# A nanobody against a DjlA co-chaperone domain

The target is a Marinimicrobia protein containing a co-chaperone DjlA N-terminal domain: MDNQPEMTPLEAVTHLFVCLILADGRMDFEEREAWADAITELFPNHTEGRAVDFMQDASRTILMMDSFGRRNYAVGLCSMIKAHFSDDDLQNKFGPKVASLVEADGMVFSSEKEMVEDIEKELGIKITLED

The starting binder is a nanobody: QVQLQESGGGLVQAGGSLRLSCAASGTSLPIYAMGWYRQAPGKERELVAGILDGGSTNYADSVKGRFTISRDNAKNTVYLQMNSLKPEDTAVYYCAVYIVLDPPYFLLRQYWGQGTQVTVSS

Here is the predicted structure of the unmutated complex.
């Protein structure tokens, strides 16, 4: 009973996005806005205050992890995300938003690429990134 | 102009102890998180321990039970008490802090110290 994490889909997606955002040790306006755009599309009825709370909680959790820990965490989040979205929504809504987030700063780091590959595998989708 | 001043490194025999300190200055903005990383020759920089403004901590598995992180928010200073040191703890230890640059958007910036050498002889 108390071993069941109570993480909502909005929370899980936000934590996954923060894993990608903090790969270079900072959260810039463009990445923050890419997350906000993704949440608006994926959760059109979300409460803005709650989404911001999840962003801050995610940062508290993820800043305390090394790169290996962040990859393992992201993989675990994917199972919760997969349970919430249809295969079509994962491929046609979720995937493009991950791509937009990763490309928001104009560069794709190798650590981000590895995490995107993990996400592709866990969700069963293809995420196309620019070189 | 955020400045991080590290101290407390040095040479110690295996089984010994050291206490690292890092004081952050040059900002009135909130320091969200503080931590210690280390980099041994030929290896990637790894997180050793971190501490949030509310006091929550995390440790690398390799140092759990031996190292203790703490912070003094009044002094913007983070400490790393390193006990039962082993030769594999030999590394340059770096202080890092995360500062909130724009609270309404929750923008973060990481800052690094210059590092302090810890050498553990067998």
């Amino acid at each position: 009973m108390d071993n069941q994490p109570e993480m909502t889909p909005l929370e899980a997606v936000t934590h996954l996005f923060v894993c990608l955002i903090l790969a270079d040790g900072r959260m810039d306006f463009e990445e923050r806005e890419a997350w906000a755009d993704a949440i608006t599309e994926l959760f059109p009825n979300h409460t803005e205050g709650r989404a911001v709370d999840f962003m801050q909680d995610a940062s508290r959790t993820i800043l305390m992890m090394d790169s290996f820990g962040r990859r393992n965490y992201a993989v675990g989040l994917c199972s919760m995300i997969k349970a919430h979205f249809s295969d079509d929504d994962l491929q046609n809504k979720f995937g493009p938003k991950v791509a937009s987030l990763v490309e928001a700063d104009g560069m794709v780091f190798s650590s981000e690429k590895e995490m995107v590959e993990d996400i592709e595998k866990e969700l069963g989708i293809k995420i196309t990134l620019e070189d | 102009q955020v400045q991080l001043q590290e101290s407390g490194g040095g040479l110690v025999q295996a089984g010994g102890s050291l206490r690292l300190s890092c004081a952050a200055s040059g900002t009135s903005l909130p320091i969200y998180a503080m931590g210690w990383y280390r980099q041994a020759p030929g290896k990637e920089r790894e997180l050793v321990a971190g501490i949030l403004d509310g006091g929550s901590t995390n440790y690398a598995d390799s140092v759990k039970g031996r190292f203790t992180i703490s912070r003094d928010n009044a002094k913007n200073t983070v400490y790393l008490q390193m006990n039962s040191l082993k030769p594999e703890d030999t590394a340059v230890y770096y202080c890092a802090v995360y500062i909130v640059l724009d609270p309404p958007y929750f923008l973060l910036r990481q800052y690094w110290g210059q590092g302090t050498q810890v050498t553990v002889s067998s």

Residues are numbered sequentially along each chain, without an antibody numbering scheme. All structures and binding effects described here come from prediction, not laboratory measurement.

The target site combines a loop, Gly25 to Asp28, and the helix after it with a second helical stretch, Met55 to Met64. The binder's Tyr32, in CDR1, and Leu52 and Asn58, in CDR2, meet that second stretch. CDR3 reaches both regions, and the backbone of its Leu108 and Gln110 hydrogen-bonds to that of target Met27 and Gly25.

Each step alters the working design, the best so far. Swapped residues are always the binder's.

## Step 1: asparagine 58 to methionine, arginine 109 to lysine

Together these swaps are predicted to diminish binding. Asn58 packs against target Met64 and hydrogen-bonds to its backbone, while Arg109 lies near the like-charged target Arg26. Methionine lacks the amide and lysine keeps the charge, but the variant has no reliable pose, and neither swap can be singled out. Both are dropped.

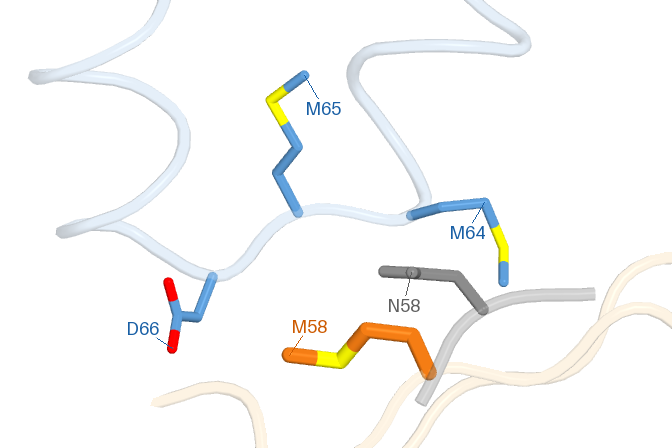
Asparagine 58 to methionine near target Met64, Met65 and Asp66, with the old side chain gray, the new one orange and target residues blue. These views use one predicted model apiece and draw its polar contacts as dashes; some don't hold up in repeat predictions, and the text doesn't count them.

## Step 2: glycine 50 to tyrosine

This CDR2 swap comes out behind in the prediction and is discarded. Gly50 only grazes target Met64, and with tyrosine the complex cannot be placed confidently. There may be too little room for a ring.

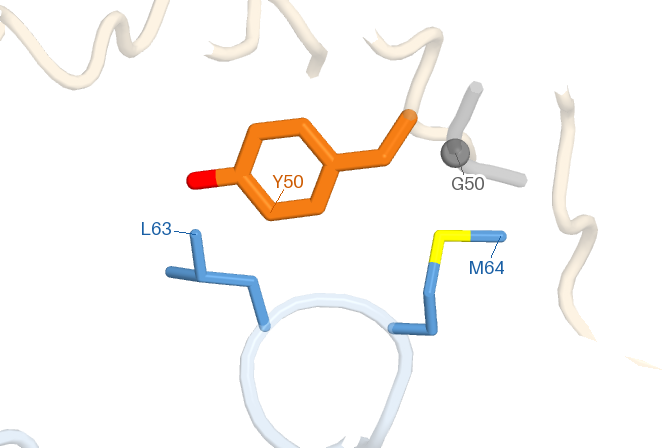
Glycine 50 to tyrosine near target Leu63 and Met64.

## Step 3: phenylalanine 106 to threonine, leucine 108 to isoleucine

The pair is predicted to be harmful and is not kept. Phe106 rests on target Gln56 and Ser59, and Leu108 pairs with the Met27 backbone. No dependable pose emerges. Threonine offers less packing surface, and isoleucine's branching could disturb the backbone pairing; either might matter.

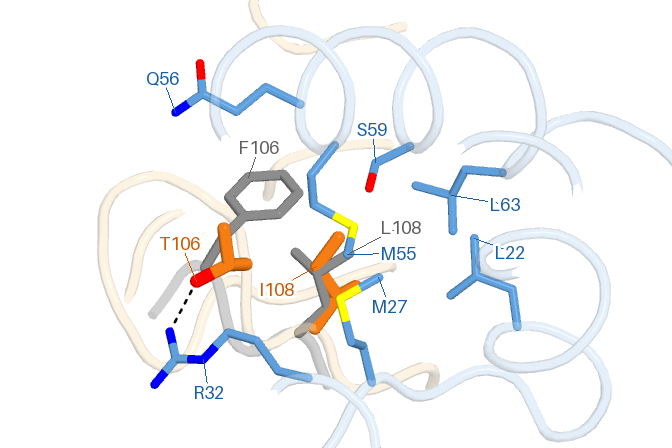
Phenylalanine 106 to threonine and leucine 108 to isoleucine near target Met27, Gln56 and Ser59.

## Step 4: phenylalanine 106 to leucine, leucine 108 to glutamine

These swaps also come out behind in the prediction and are dropped. The binding geometry is again uncertain. Both variants remove the ring that lies on target Gln56 and Ser59, which suggests it is useful, but both also replace Leu108.

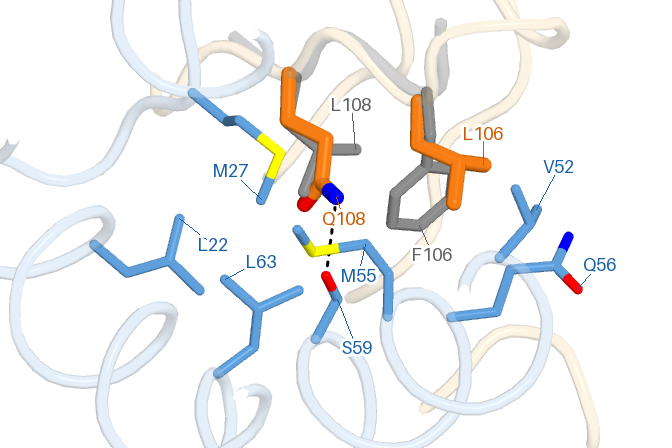
Phenylalanine 106 to leucine and leucine 108 to glutamine near target Leu22, Met27, Gln56 and Ser59.

## Step 5: leucine 52 to tyrosine

The swap is predicted to be harmless but no real gain, so leucine stays. Tyrosine preserves the packing on target Arg60 and Met64 and adds a hydrogen bond to the Arg60 backbone. Meanwhile, binder Tyr98 trades contact with target Gly25 for Met64.

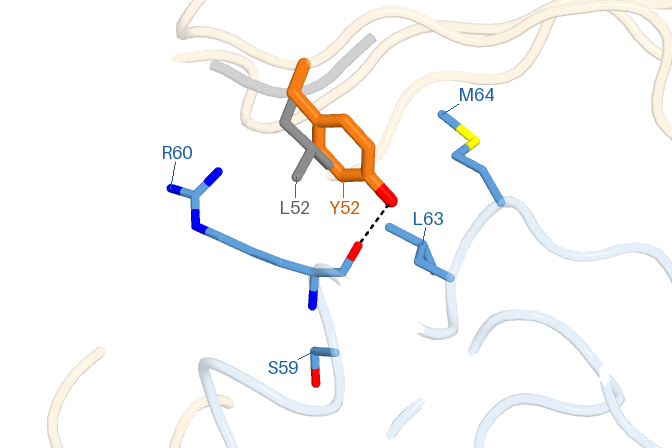
Leucine 52 to tyrosine near target Arg60 and Met64.

## Step 6: tyrosine 98 to tryptophan

This CDR3 swap is predicted to boost binding and enters the working design. Tyrosine touches target Gly25 and Leu63, whereas tryptophan packs on Leu63 alone, and binder Arg109 now leans on target Arg26. The larger ring may cover the nonpolar leucine better.

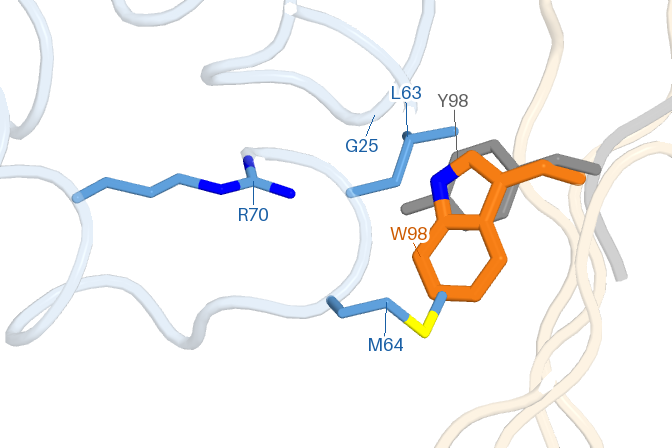
Tyrosine 98 to tryptophan near target Gly25, Leu63 and Met64.

## Step 7: valine 100 to leucine

Leucine comes out ahead in the prediction and is kept. Neither residue touches the target consistently, so the effect is probably indirect, perhaps through the shape of CDR3.

Binder Leu47, in the framework, gains packing on target Met65 and a backbone hydrogen bond to Asp66, although binder Glu46 also approaches that like-charged aspartate. Binder Tyr32 loses its bond to the target Gln56 backbone.

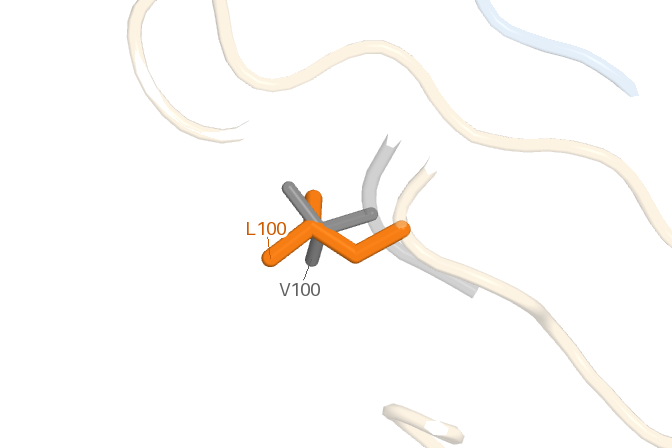
Valine 100 to leucine, with no target residue close enough to draw.

## Step 8: leucine 107 to lysine

Lysine is predicted to diminish binding and is rejected. Both side chains pack on target Asp28, and no salt bridge appears despite the opposite charges. Binder Glu46 moves away from target Asp66. These contacts do not explain the decline, though the spot may prefer a nonpolar residue.

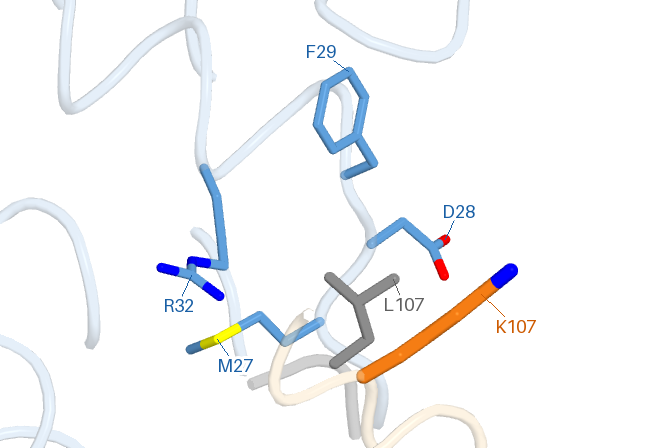
Leucine 107 to lysine near target Asp28, Phe29 and Arg32.

## Step 9: arginine 109 to aspartate

This charge reversal comes out level in the prediction, and arginine remains. Aspartate turns the like-charge encounter with target Arg26 into a salt bridge. Binder Trp98 gains contacts with target Gly25 and Met64, and Phe106 with Met55, but binder Tyr32 and Leu47 stop packing on Arg60 and Met65, respectively. The changes may cancel, and water can also blunt a surface salt bridge.

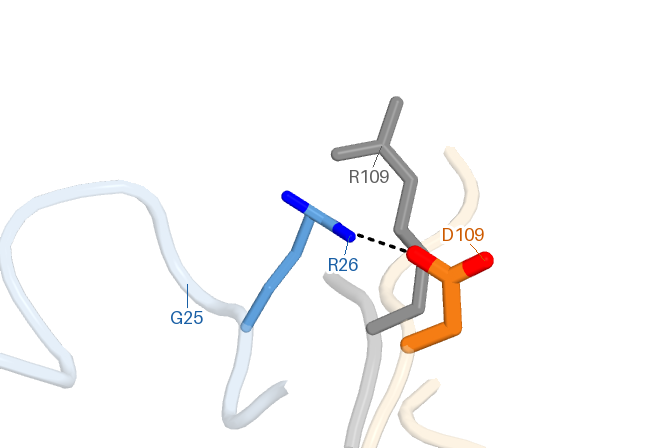
Arginine 109 to aspartate near target Gly25 and Arg26.

## Step 10: tyrosine 32 to arginine, leucine 52 to isoleucine

The combination is predicted to diminish binding sharply and is discarded. Tyr32 packs on target Arg60 and Leu63, and Leu52 on Arg60 and Met64. The variant yields no trustworthy pose. A positive charge beside Arg60 is a plausible cause, but isoleucine's part cannot be separated.

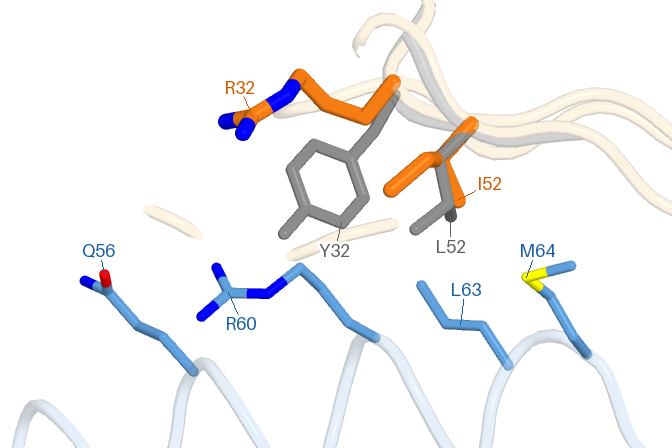
Tyrosine 32 to arginine and leucine 52 to isoleucine, laid onto the earlier design's pose near target Arg60, Leu63 and Met64.

## Step 11: leucine 52 to tyrosine

With Trp98 and Leu100 present, this swap is predicted to be harmful, and leucine stays. Tyrosine makes the same contacts as in step 5, but binder Leu47 loses its hold on target Met65 and Asp66. The ring may now displace a framework contact that the starting design lacks.

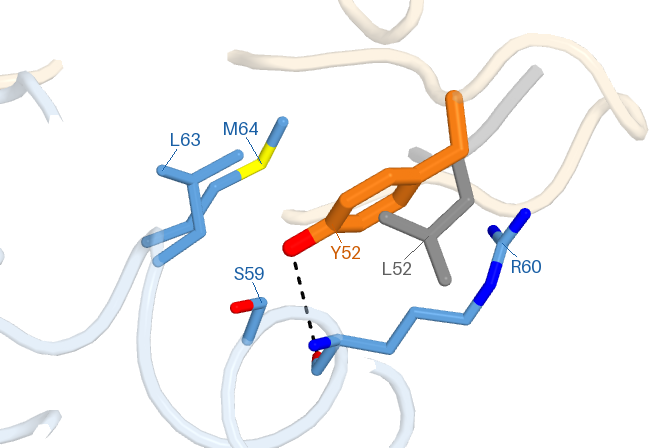
Leucine 52 to tyrosine near target Ser59, Arg60, Leu63 and Met64.

## Step 12: tyrosine 32 to leucine

The swap is predicted to be helpful and is carried forward. Leucine retains the packing on target Arg60 and Leu63, suggesting that a compact nonpolar side chain suffices. Binder Phe106 gains target Met55, Glu46 leaves the like-charged Asp66, and Tyr105 loses Phe29.

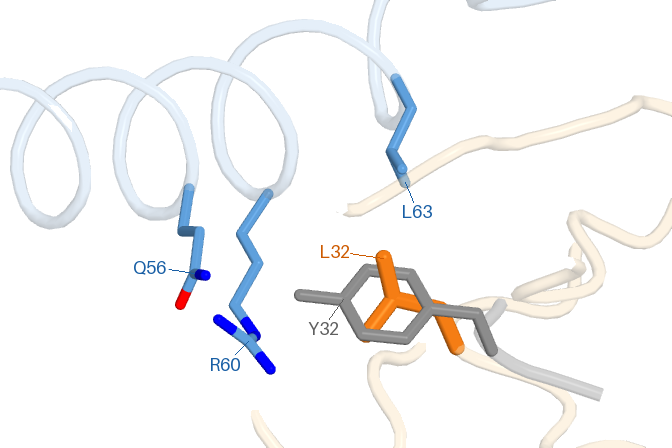
Tyrosine 32 to leucine near target Gln56, Arg60 and Leu63.

## Step 13: asparagine 58 to lysine, proline 104 to serine

Together these come out ahead in the prediction, and both join the working design. Lysine still packs on target Met64 but gives up asparagine's hydrogen bond. Position 104 has no lasting target contact before or after. Binder Tyr105 regains target Phe29, while Leu32 slips off Arg60. Serine may relax CDR3, but the credit belongs to the pair.

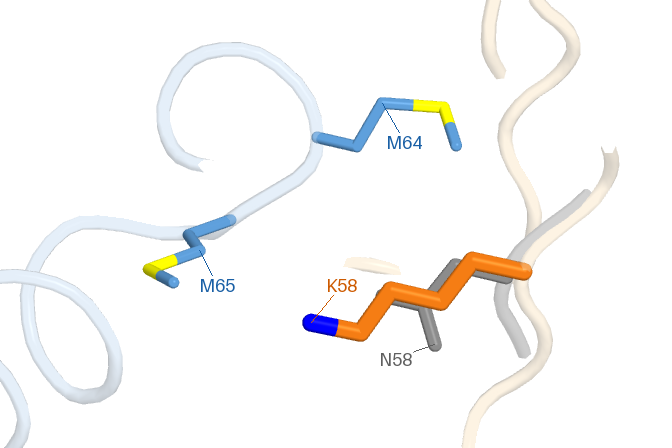
Asparagine 58 to lysine near target Met64 and Met65.

## Step 14: leucine 32 to aspartate, tryptophan 98 to tyrosine

The pair comes out far behind in the prediction and is dropped. Aspartate exchanges packing on target Leu63 for a salt bridge with Arg60. Trp98 by now packs on target Leu22, Gly25 and Leu63 and bonds to the Leu63 backbone; tyrosine keeps only the Leu63 packing and bonds to Arg70.

Binder Lys58 and Tyr105 gain hydrogen bonds to target Met64 and Glu33, respectively, while Leu107 loses Phe29. The new polar contacts apparently cannot replace the lost nonpolar packing.

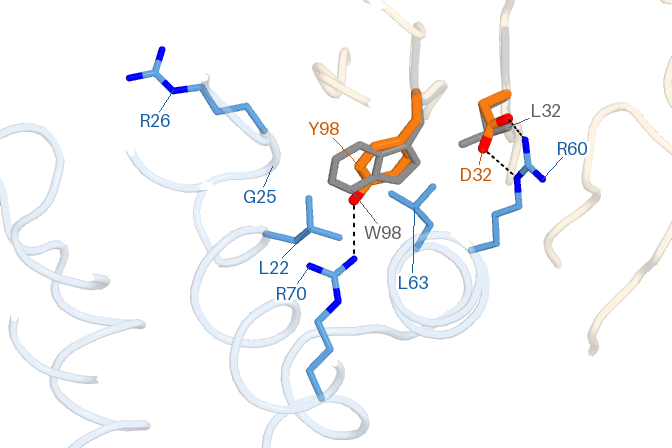
Leucine 32 to aspartate and tryptophan 98 to tyrosine near target Leu22, Gly25, Arg60 and Leu63.

## Step 15: leucine 52 to aspartate

Predicted binding is essentially unchanged, and leucine is retained. Aspartate gives up packing on target Arg60 and only brushes Met64. The neighboring binder Asp53 forms a salt bridge with Arg60, which may compensate.

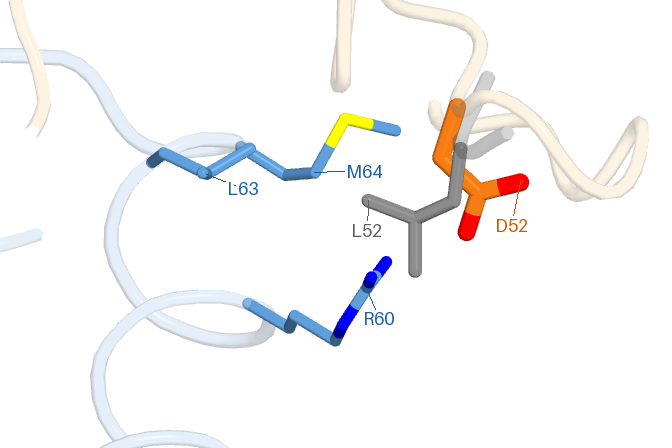
Leucine 52 to aspartate near target Arg60, Leu63 and Met64.

## The resulting design

The best design, from step 13, carries Leu32, Lys58, Trp98, Leu100 and Ser104. It comes out far ahead of the start in the prediction, with a confidently modelled interface.

Its sequence is: QVQLQESGGGLVQAGGSLRLSCAASGTSLPILAMGWYRQAPGKERELVAGILDGGSTKYADSVKGRFTISRDNAKNTVYLQMNSLKPEDTAVYYCAVWILLDPSYFLLRQYWGQGTQVTVSS

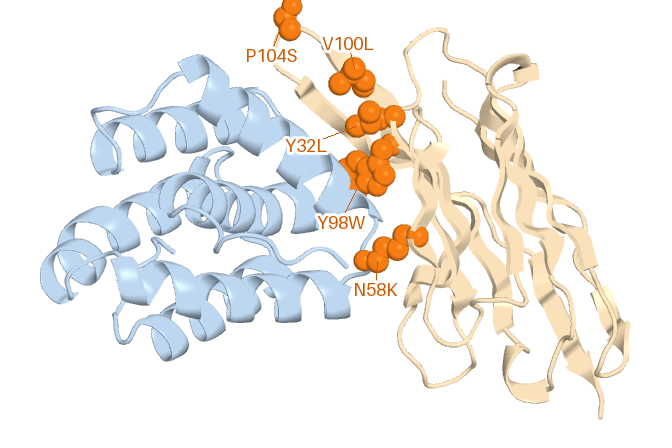
The whole final complex, with the target pale blue, the binder pale orange and side chains that differ from the start as orange spheres.

## What this target wants

The predictions favor nonpolar cover for target Leu63 and Met64: a large tryptophan ring at binder position 98, leucine at 32, and packing from Ala33, Leu52 and Lys58. Framework Tyr37 and Leu47 extend the interface to target Asp66.

In CDR3, they favor keeping Tyr105 and Leu107 against target Phe29 and Arg32, the Phe106 ring against Met55 to Ser59, and the backbone bonds from Leu108 and Gln110 to Met27 and Gly25. Leucine at 100 helps without steady contact, and serine at 104 is supported only alongside Lys58.

They disfavor tyrosine at 50, lysine at 107 and, in the later design, tyrosine at 52. Charge at 32 and replacements at 106 and 108 also fare badly, though only in paired swaps. No variant that adds a salt bridge to target Arg26 or Arg60 improves predicted binding, so close packing appears more rewarding here than matching charges.